Design review of a minibinder against a TipAS domain protein

The target was a TipAS antibiotic-recognition domain-containing protein from Eubacteriales: MGEDYWYTIVQLFLVFPMWIEEVDKKYGSGTSNFIGKALKAYLGDYEPKLDKLYKNLTADLSKNPLSKEAQEIISHIVDETQRQHEVLKVEVGENYWSYQADQYLSEPILIKTLDNKYGSGASKFIGEALKFYAKNNKNQL

The starting binder had 71 residues: SKYLKRLLKRIEELGKKFIEFLDAVVELVKAINAGDEKKIKKGEKKLIKAEKKSDKAYRKLVKVVNPDLIV

Folding the sequences together gives this model.
């Protein structure tokens, strides 16, 4: 499994009511709480590299997402994402980043989720930064 | 939206496969506690299969979004 598989499982398990309800229905009241605590202890202070990079990118949303500083962080996000895809044996198309940028700019669920996580306006900031990157790096595939 | 449908489908499938993995863990632990060597071997094979299905569901989610952003 990938490096962040268990992190994703723990976070979704802690917040996704359908998962919690199904486990407790199947194994008894309090089971999901017990499993959640055990998995959280297993993870310790683990923080995904991509979460750190996106936090750094969005640390000051008043800055220009097209700036050299922002684009440097974007290049590290792209490199780490690509490394994870290679480990997982996941293949994506040449328009992957352009498509992702479009979703961050337009999809209400992503805007709400990312703005809650990284700050108001974060999803659009990320989307604009990735859109610019995808345009400037189209010929470097 | 089409994107939202795809995202929710991948999260739901990951949940289903993870719960199947938990089922396999519980069955294996019961076999170990009973000392039943035949059921232990059967449970180990079942656990490996459930892990592969959960890993496949995770890879499908990763194609849609980086899960680290949304969790």
């Amino acid at each position: 499994m990938g490096e962040d598989y268990w992190y994703t499982i723990v976070q979704l398990f802690l917040v996704f009511p359908m998962w919690i309800e199904e486990v407790d229905k199947k194994y008894g009241s309090g089971t999901s709480n017990f499993i959640g605590k055990a998995l959280k202890a297993y993870l310790g202070d683990y923080e995904p590299k991509l979460d750190k990079l996106y936090k750094n990118l969005t640390a000051d949303l008043s800055k220009n997402p097209l700036s050299k500083e922002a684009q440097e962080i974007i290049s590290h996000i792209v490199d780490e994402t690509q490394r994870q895809h290679e480990v997982l044996k996941v293949e994506v198309g040449e328009n992957y980043w352009s498509y992702q940028a479009d979703q961050y700019l337009s999809e209400p669920i992503l805007i709400k989720t990312l703005d809650n996580k990284y700050g108001s306006g974060a999803s659009k900031f990320i989307g604009e930064a990735l859109k610019f990157y995808a345009k400037n790096n189209k010929n470097q595939l | 939206s089409k994107y939202l449908k795809r995202l929710l489908k991948r999260i739901e499938e990951l949940g289903k496969k993870f719960i199947e993995f938990l089922d396999a863990v519980v069955e294996l632990v019961k076999a170990i506690n009973a000392g039943d060597e035949k059921k232990i071997k059967k449970g180990e094979k079942k656990l490996i299969k459930a892990e592969k299905k959960s890993d496949k569901a995770y890879r499908k989610l990763v194609k849609v979004v980086n899960p680290d952003l949304i969790v």

The site was mostly helical. The binder's first helix ran along target residues including Trp6, Ile9, Tyr27 and Ile109, its second lay against target Tyr5 and Leu88, and its tail reached target Asp4, Pro48 and Lys117. All structures and binding effects here are model predictions, and experiments might show otherwise.

The first design made the binder edit Asp55Ser, at a second-helix residue that only grazed target Met1. Binding was predicted to be preserved. Serine grazed the same residue, suggesting that this position contributed little, and the edit was not kept.

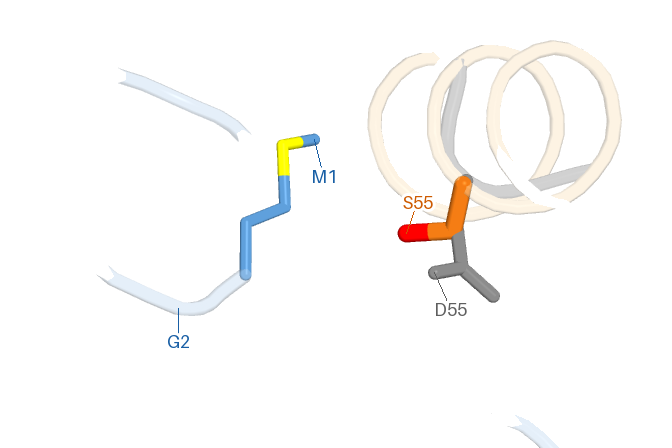
Asp55Ser near target Met1 and Gly2, with the old side chain gray, the new one orange and target residues blue. Only one of the repeated predictions is pictured each time, with dashes for its possible hydrogen bonds; a bond that most other predictions lack is treated as absent in the text.

The next design paired Leu4Tyr with Asp68Val. Leu4 rested on target Ile109, while Asp68, in the tail, touched target Pro48 and sat near the like charge of target Asp4. The pair appeared favorable to predicted binding, and this became the best design so far. Tyr4 kept the Ile109 contact, and Val68 packed against target Asp4, Pro48 and Asp51. Removing charge repulsion may have helped, though neither edit was tested alone.

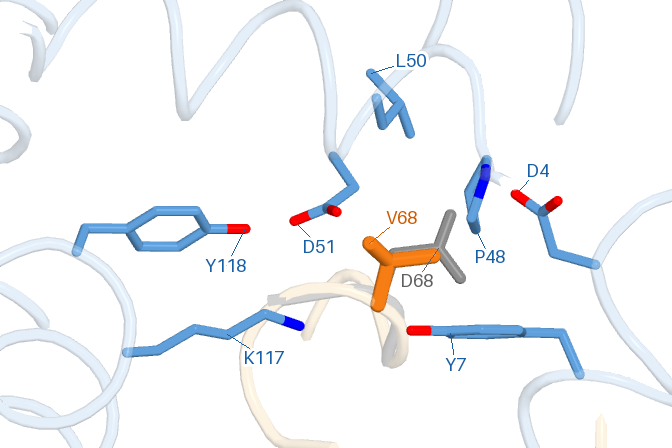
Asp68Val among target Asp4, Pro48, Asp51 and Lys117.

Asn66Tyr changed a tail residue that brushed target Leu50, Thr81 and Gln84. It made the modelled binder stick more tightly and was carried forward. Tyr66 lay against target Asp4, Leu50 and Gln84 and hydrogen-bonded to Asp4 and Gln84. A long ring with a hydroxyl probably suited this partly polar patch.

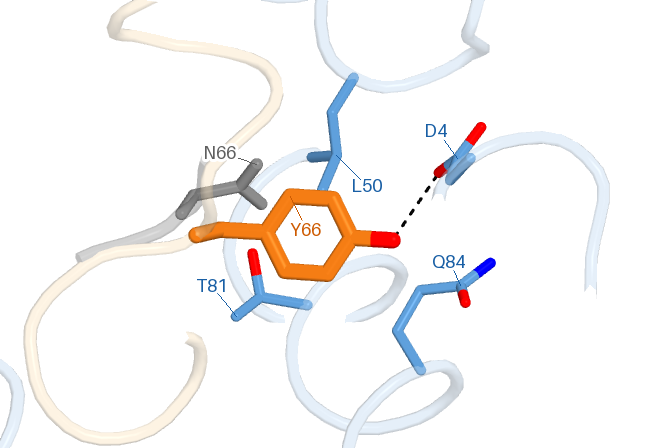
Asn66Tyr with target Asp4, Leu50, Thr81 and Gln84.

Val65Arg replaced a tail residue in faint contact with target Gln100 and Tyr104. With this edit, predicted binding weakened sharply. Arginine only skimmed target Thr8, and several contacts shifted elsewhere, without clearly explaining so large a loss.

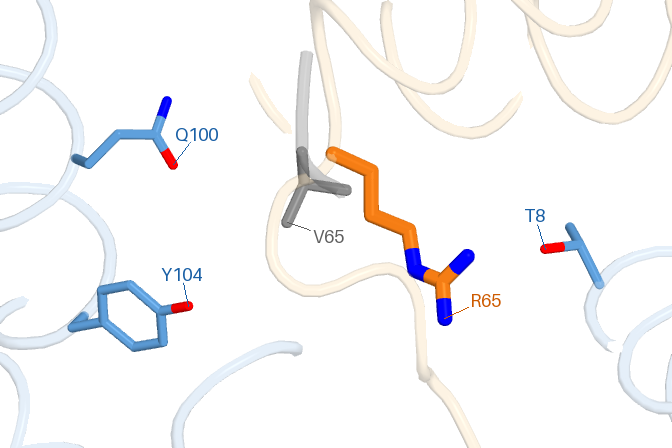
Val65Arg near target Thr8, Gln100 and Tyr104.

Leu14Val, Leu22Ile and Tyr58Trp came together. Leu14 had touched target Ile9 and Trp19, Leu22 target Ile35, and Tyr58 target Tyr5, Thr8 and Leu88. When they were introduced, computed binding improved, and all three joined the best design so far. Val14 largely withdrew from the interface, Ile22 added target Tyr27, and Trp58 added target Asp4. Broader packing at 22 or 58 may have been responsible.

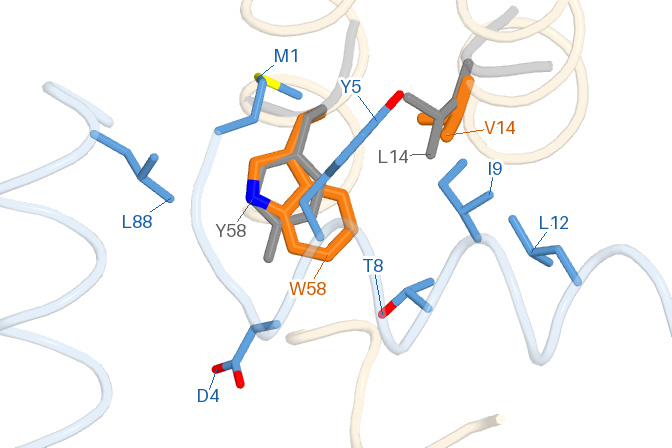
Tyr58Trp and Leu14Val with target Asp4, Tyr5, Thr8, Ile9 and Leu88.

Another design combined Tyr3Phe, Tyr66Asn and Val68Asn. Tyr3 lay on target Tyr99, Gln103, Glu107 and Leu110, Tyr66 bridged target Asp4 and Gln84, and Val68 met target Asp4, Pro48 and Asp51. Engagement was predicted to be impaired. Phe3 kept its partners, Asn68 traded Asp51 for a hydrogen bond to target Thr8, and Asn66 retained only target Leu50. Undoing the earlier gain at 66 likely contributed.

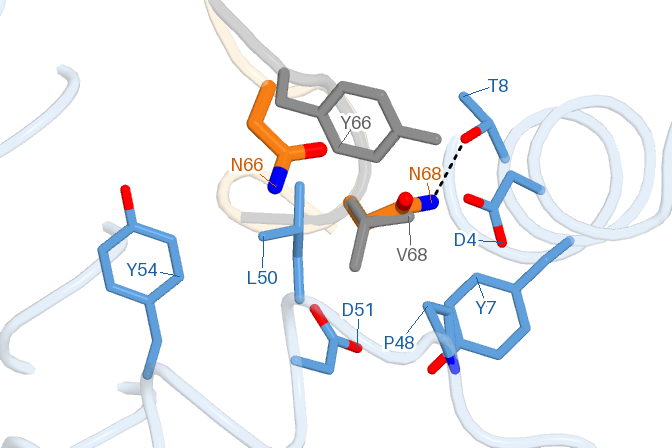
Val68Asn and Tyr66Asn with target Asp4, Thr8, Pro48, Leu50 and Asp51.

Val68His changed only the valine beside target Asp4, Pro48 and Asp51. It seemed highly unfavorable to binding in the model. Histidine added contacts with target Tyr7 and Thr8 and new hydrogen bonds, but binder Tyr66 lost its hold on target Asp4. The larger polar ring may have disturbed its neighbor, so more contacts did not mean a better fit.

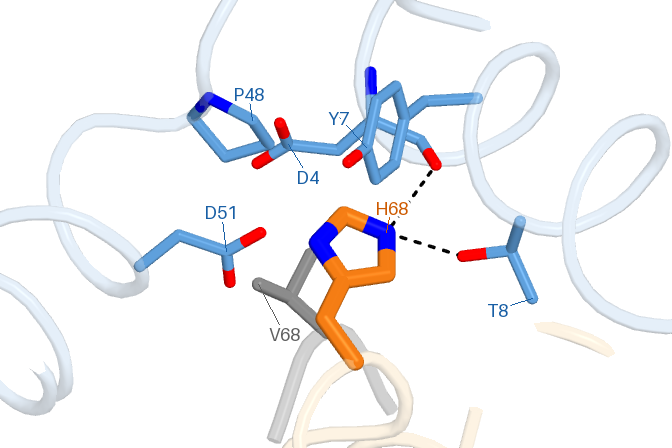
Val68His with target Asp4, Tyr7, Thr8, Pro48 and Asp51.

Phe21Gln replaced a first-helix ring that rested on target Trp6. The binder was predicted to stick far less tightly. It could not be placed reliably on the target, perhaps because a polar amide was a poor substitute for aromatic packing.

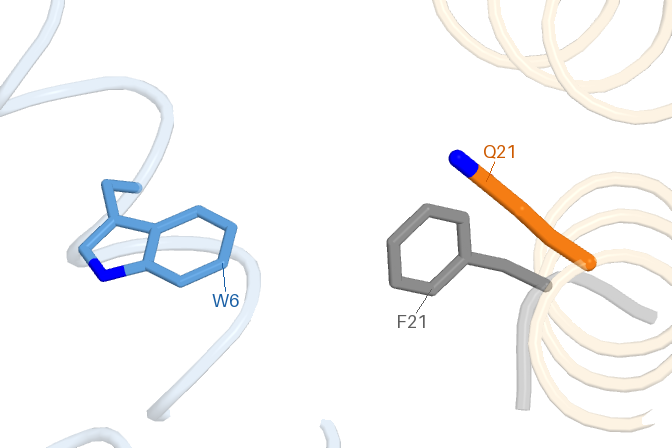
Phe21Gln beside target Trp6.

Val26Trp enlarged a first-helix residue lying against target Tyr27. With it, expected binding fell steeply. No dependable binding arrangement emerged, and the indole may have been too bulky for the space.

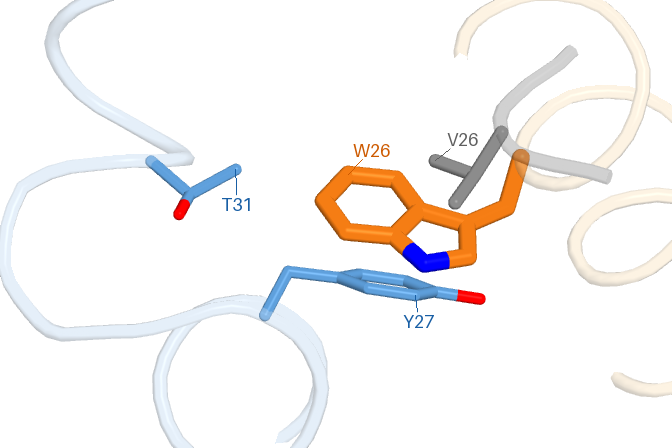
Val26Trp, laid onto the earlier design's pose, near target Tyr27 and Thr31.

Arg59Trp, Leu69Ala and Val71Ile were tried together. Arg59 touched target Leu88 and Val90, Leu69 target Tyr54, and Val71 target Tyr7, Thr8, Gln11 and Leu12, with a backbone hydrogen bond to target Lys117. Once they were added, predicted binding declined greatly. Trp59 kept both partners, but Ala69 lost Tyr54, and Ile71 lost Tyr7 and the Lys117 bond. A loosened tail was a plausible cause, though no single edit could be blamed.

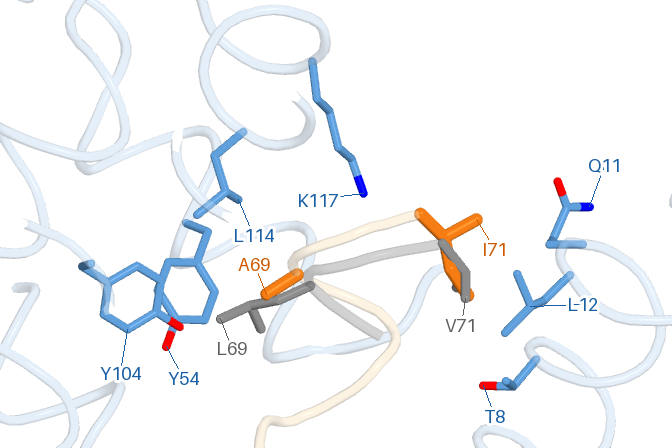
Val71Ile and Leu69Ala with target Thr8, Gln11, Leu12, Tyr54 and Lys117.

Val71Asn altered just the terminal valine, with its packing from target Tyr7 to Leu12 and its bond to target Lys117. The prediction was for weaker engagement. Asparagine held only target Gln11, and binder Tyr66 lost target Gln84. A compact nonpolar side chain probably seated the tail better.

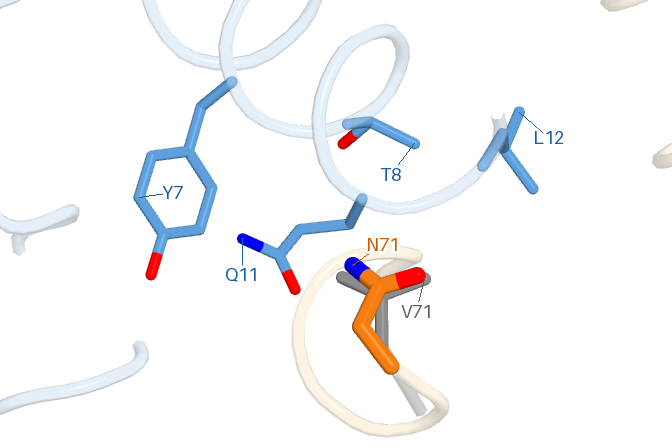
Val71Asn with target Tyr7, Thr8, Gln11 and Leu12.

Phe18Ser changed a first-helix residue nestled against target Trp6 and Ile9. It proved very unfavorable to computed binding. The binder's position became uncertain, plausibly because serine left this hydrophobic patch uncovered.

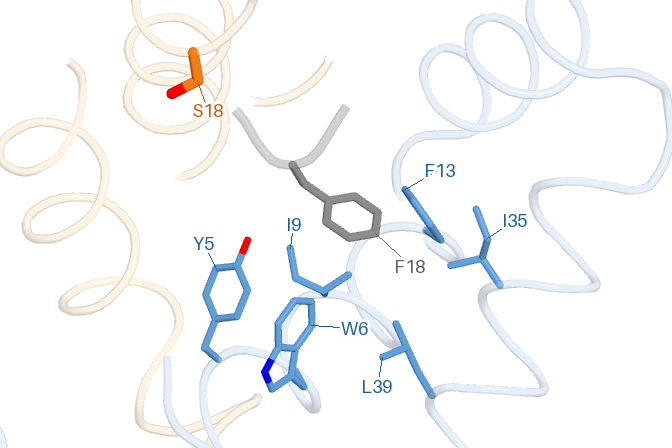
Phe18Ser, laid onto the earlier design's pose, near target Trp6, Ile9 and Phe13.

Trp58Phe shrank the ring spanning target Asp4, Tyr5, Thr8 and Leu88. This made the modelled binder hold less tightly. Phenylalanine kept three partners but lost Asp4, suggesting that tryptophan's extra reach mattered.

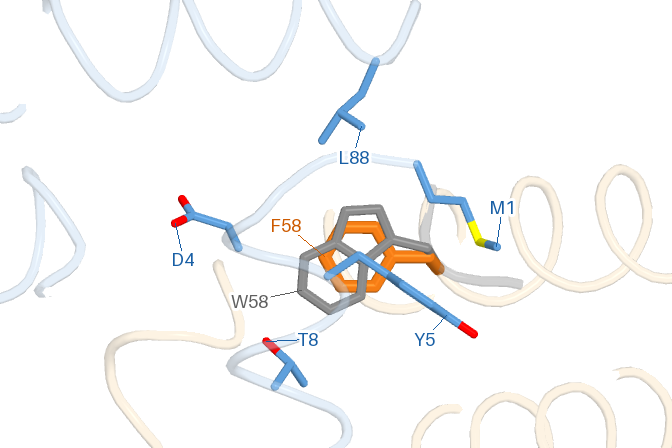
Trp58Phe with target Asp4, Tyr5, Thr8 and Leu88.

Phe18Met and Val71Leu changed both the ring on target Trp6 and Ile9 and the terminal residue by target Tyr7 and Leu12. With both, predicted binding weakened severely. The complex was too uncertain to assign contacts. Hydrophobicity alone may not have replaced the original shapes, but the two effects could not be separated.

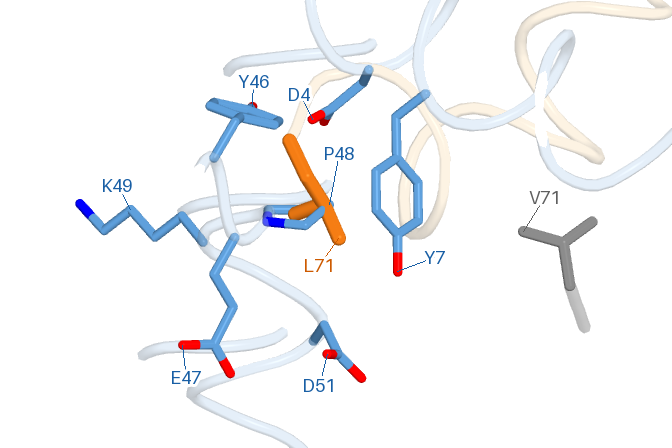
Val71Leu, laid onto the earlier design's pose, near target Asp4, Tyr7, Pro48 and Asp51.

Ile11Val, Tyr66Leu and Ile70Phe formed the next design. Ile11 touched target Leu12, Tyr66 target Asp4, Leu50 and Gln84, and Ile70 target Thr113. When these went in, modelled binding dropped sharply. Val11 added target Phe16, Leu66 touched only target Thr81, and Phe70 moved to target Gln11 and Leu12. Losing the Tyr66 hydrogen bonds and rearranging the tail may both have hurt.

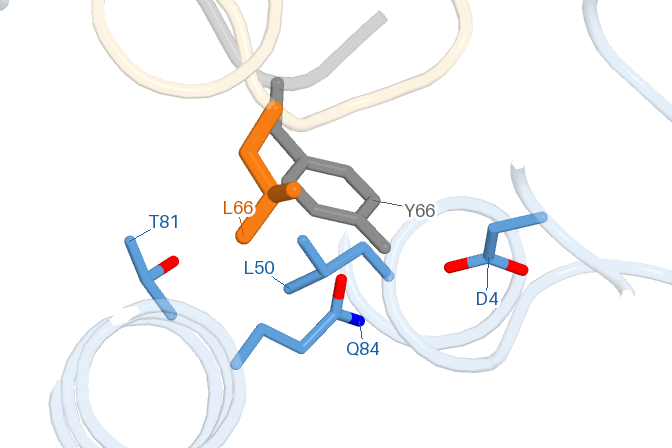
Tyr66Leu with target Asp4, Leu50, Thr81 and Gln84.

Leu7Ala, Asp23Ser and Val26Asn all lay in the first helix. Leu7 grazed target Ile109, Asp23 formed a salt bridge with target Lys26 and a hydrogen bond with target Tyr27, and Val26 rested on that same tyrosine. Engagement was expected to be badly impaired. No trustworthy placement was found, possibly because both polar and nonpolar support around Tyr27 had been stripped away.

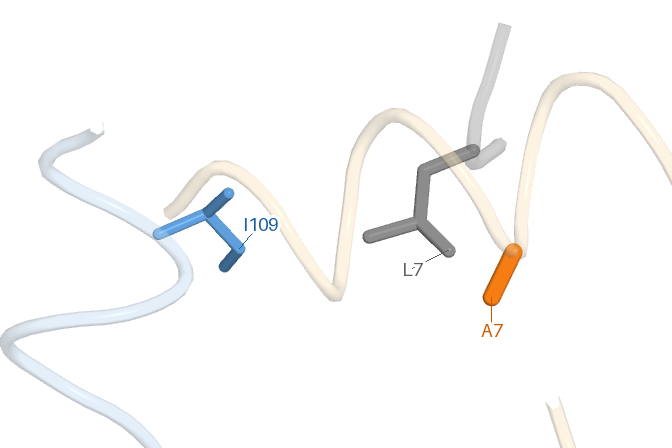
Leu7Ala, laid onto the earlier design's pose, beside target Ile109.

Trp58Tyr, Lys63Arg and Leu69Asn were also combined. Trp58 covered target Asp4, Tyr5, Thr8 and Leu88, Lys63 touched target Val90 and bonded to the backbone of target Glu91, and Leu69 met target Tyr54. The set appeared unfavorable to predicted binding. Arg63 kept its contacts and Asn69 gained target Tyr104 and Leu114, but Tyr58 lost Asp4, as phenylalanine had. The smaller ring was a likely contributor.

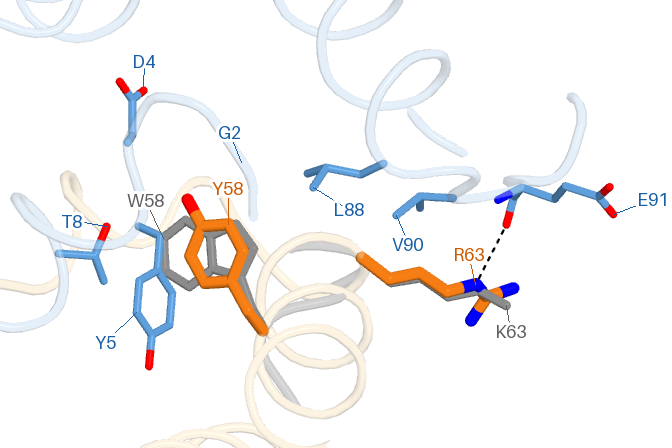
Trp58Tyr and Lys63Arg with target Asp4, Tyr5, Leu88, Val90 and Glu91.

The best design overall carried Leu4Tyr, Leu14Val, Leu22Ile, Tyr58Trp, Asn66Tyr and Asp68Val. It had a confidently modelled interface and was predicted to bind far better than the start: SKYYKRLLKRIEEVGKKFIEFIDAVVELVKAINAGDEKKIKKGEKKLIKAEKKSDKAWRKLVKVVYPVLIV

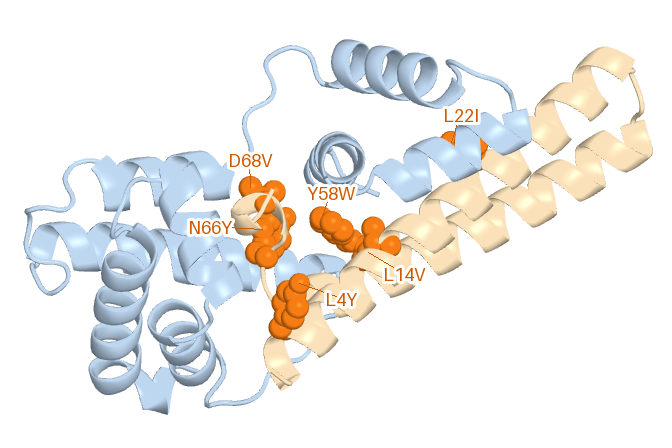
The whole final complex, with the target pale blue, the binder pale orange and side chains that differ from the start as orange spheres.

For this target, the predictions favored aromatic rings at binder positions 18 and 21 against target Trp6, and a compact valine at 26 against target Tyr27. Binder Asp23 paired with target Lys26, though it was never tested alone. Around target Asp4, they favored the broad Trp58, the hydrogen-bonding Tyr66 and the small, uncharged Val68, with Val71 securing the end of the tail. They argued against small or polar replacements for the two phenylalanines, tryptophan at 26, smaller rings at 58, arginine at 65, histidine at 68 and asparagine at 71. Added contacts that came at the expense of these anchors did not improve predicted binding.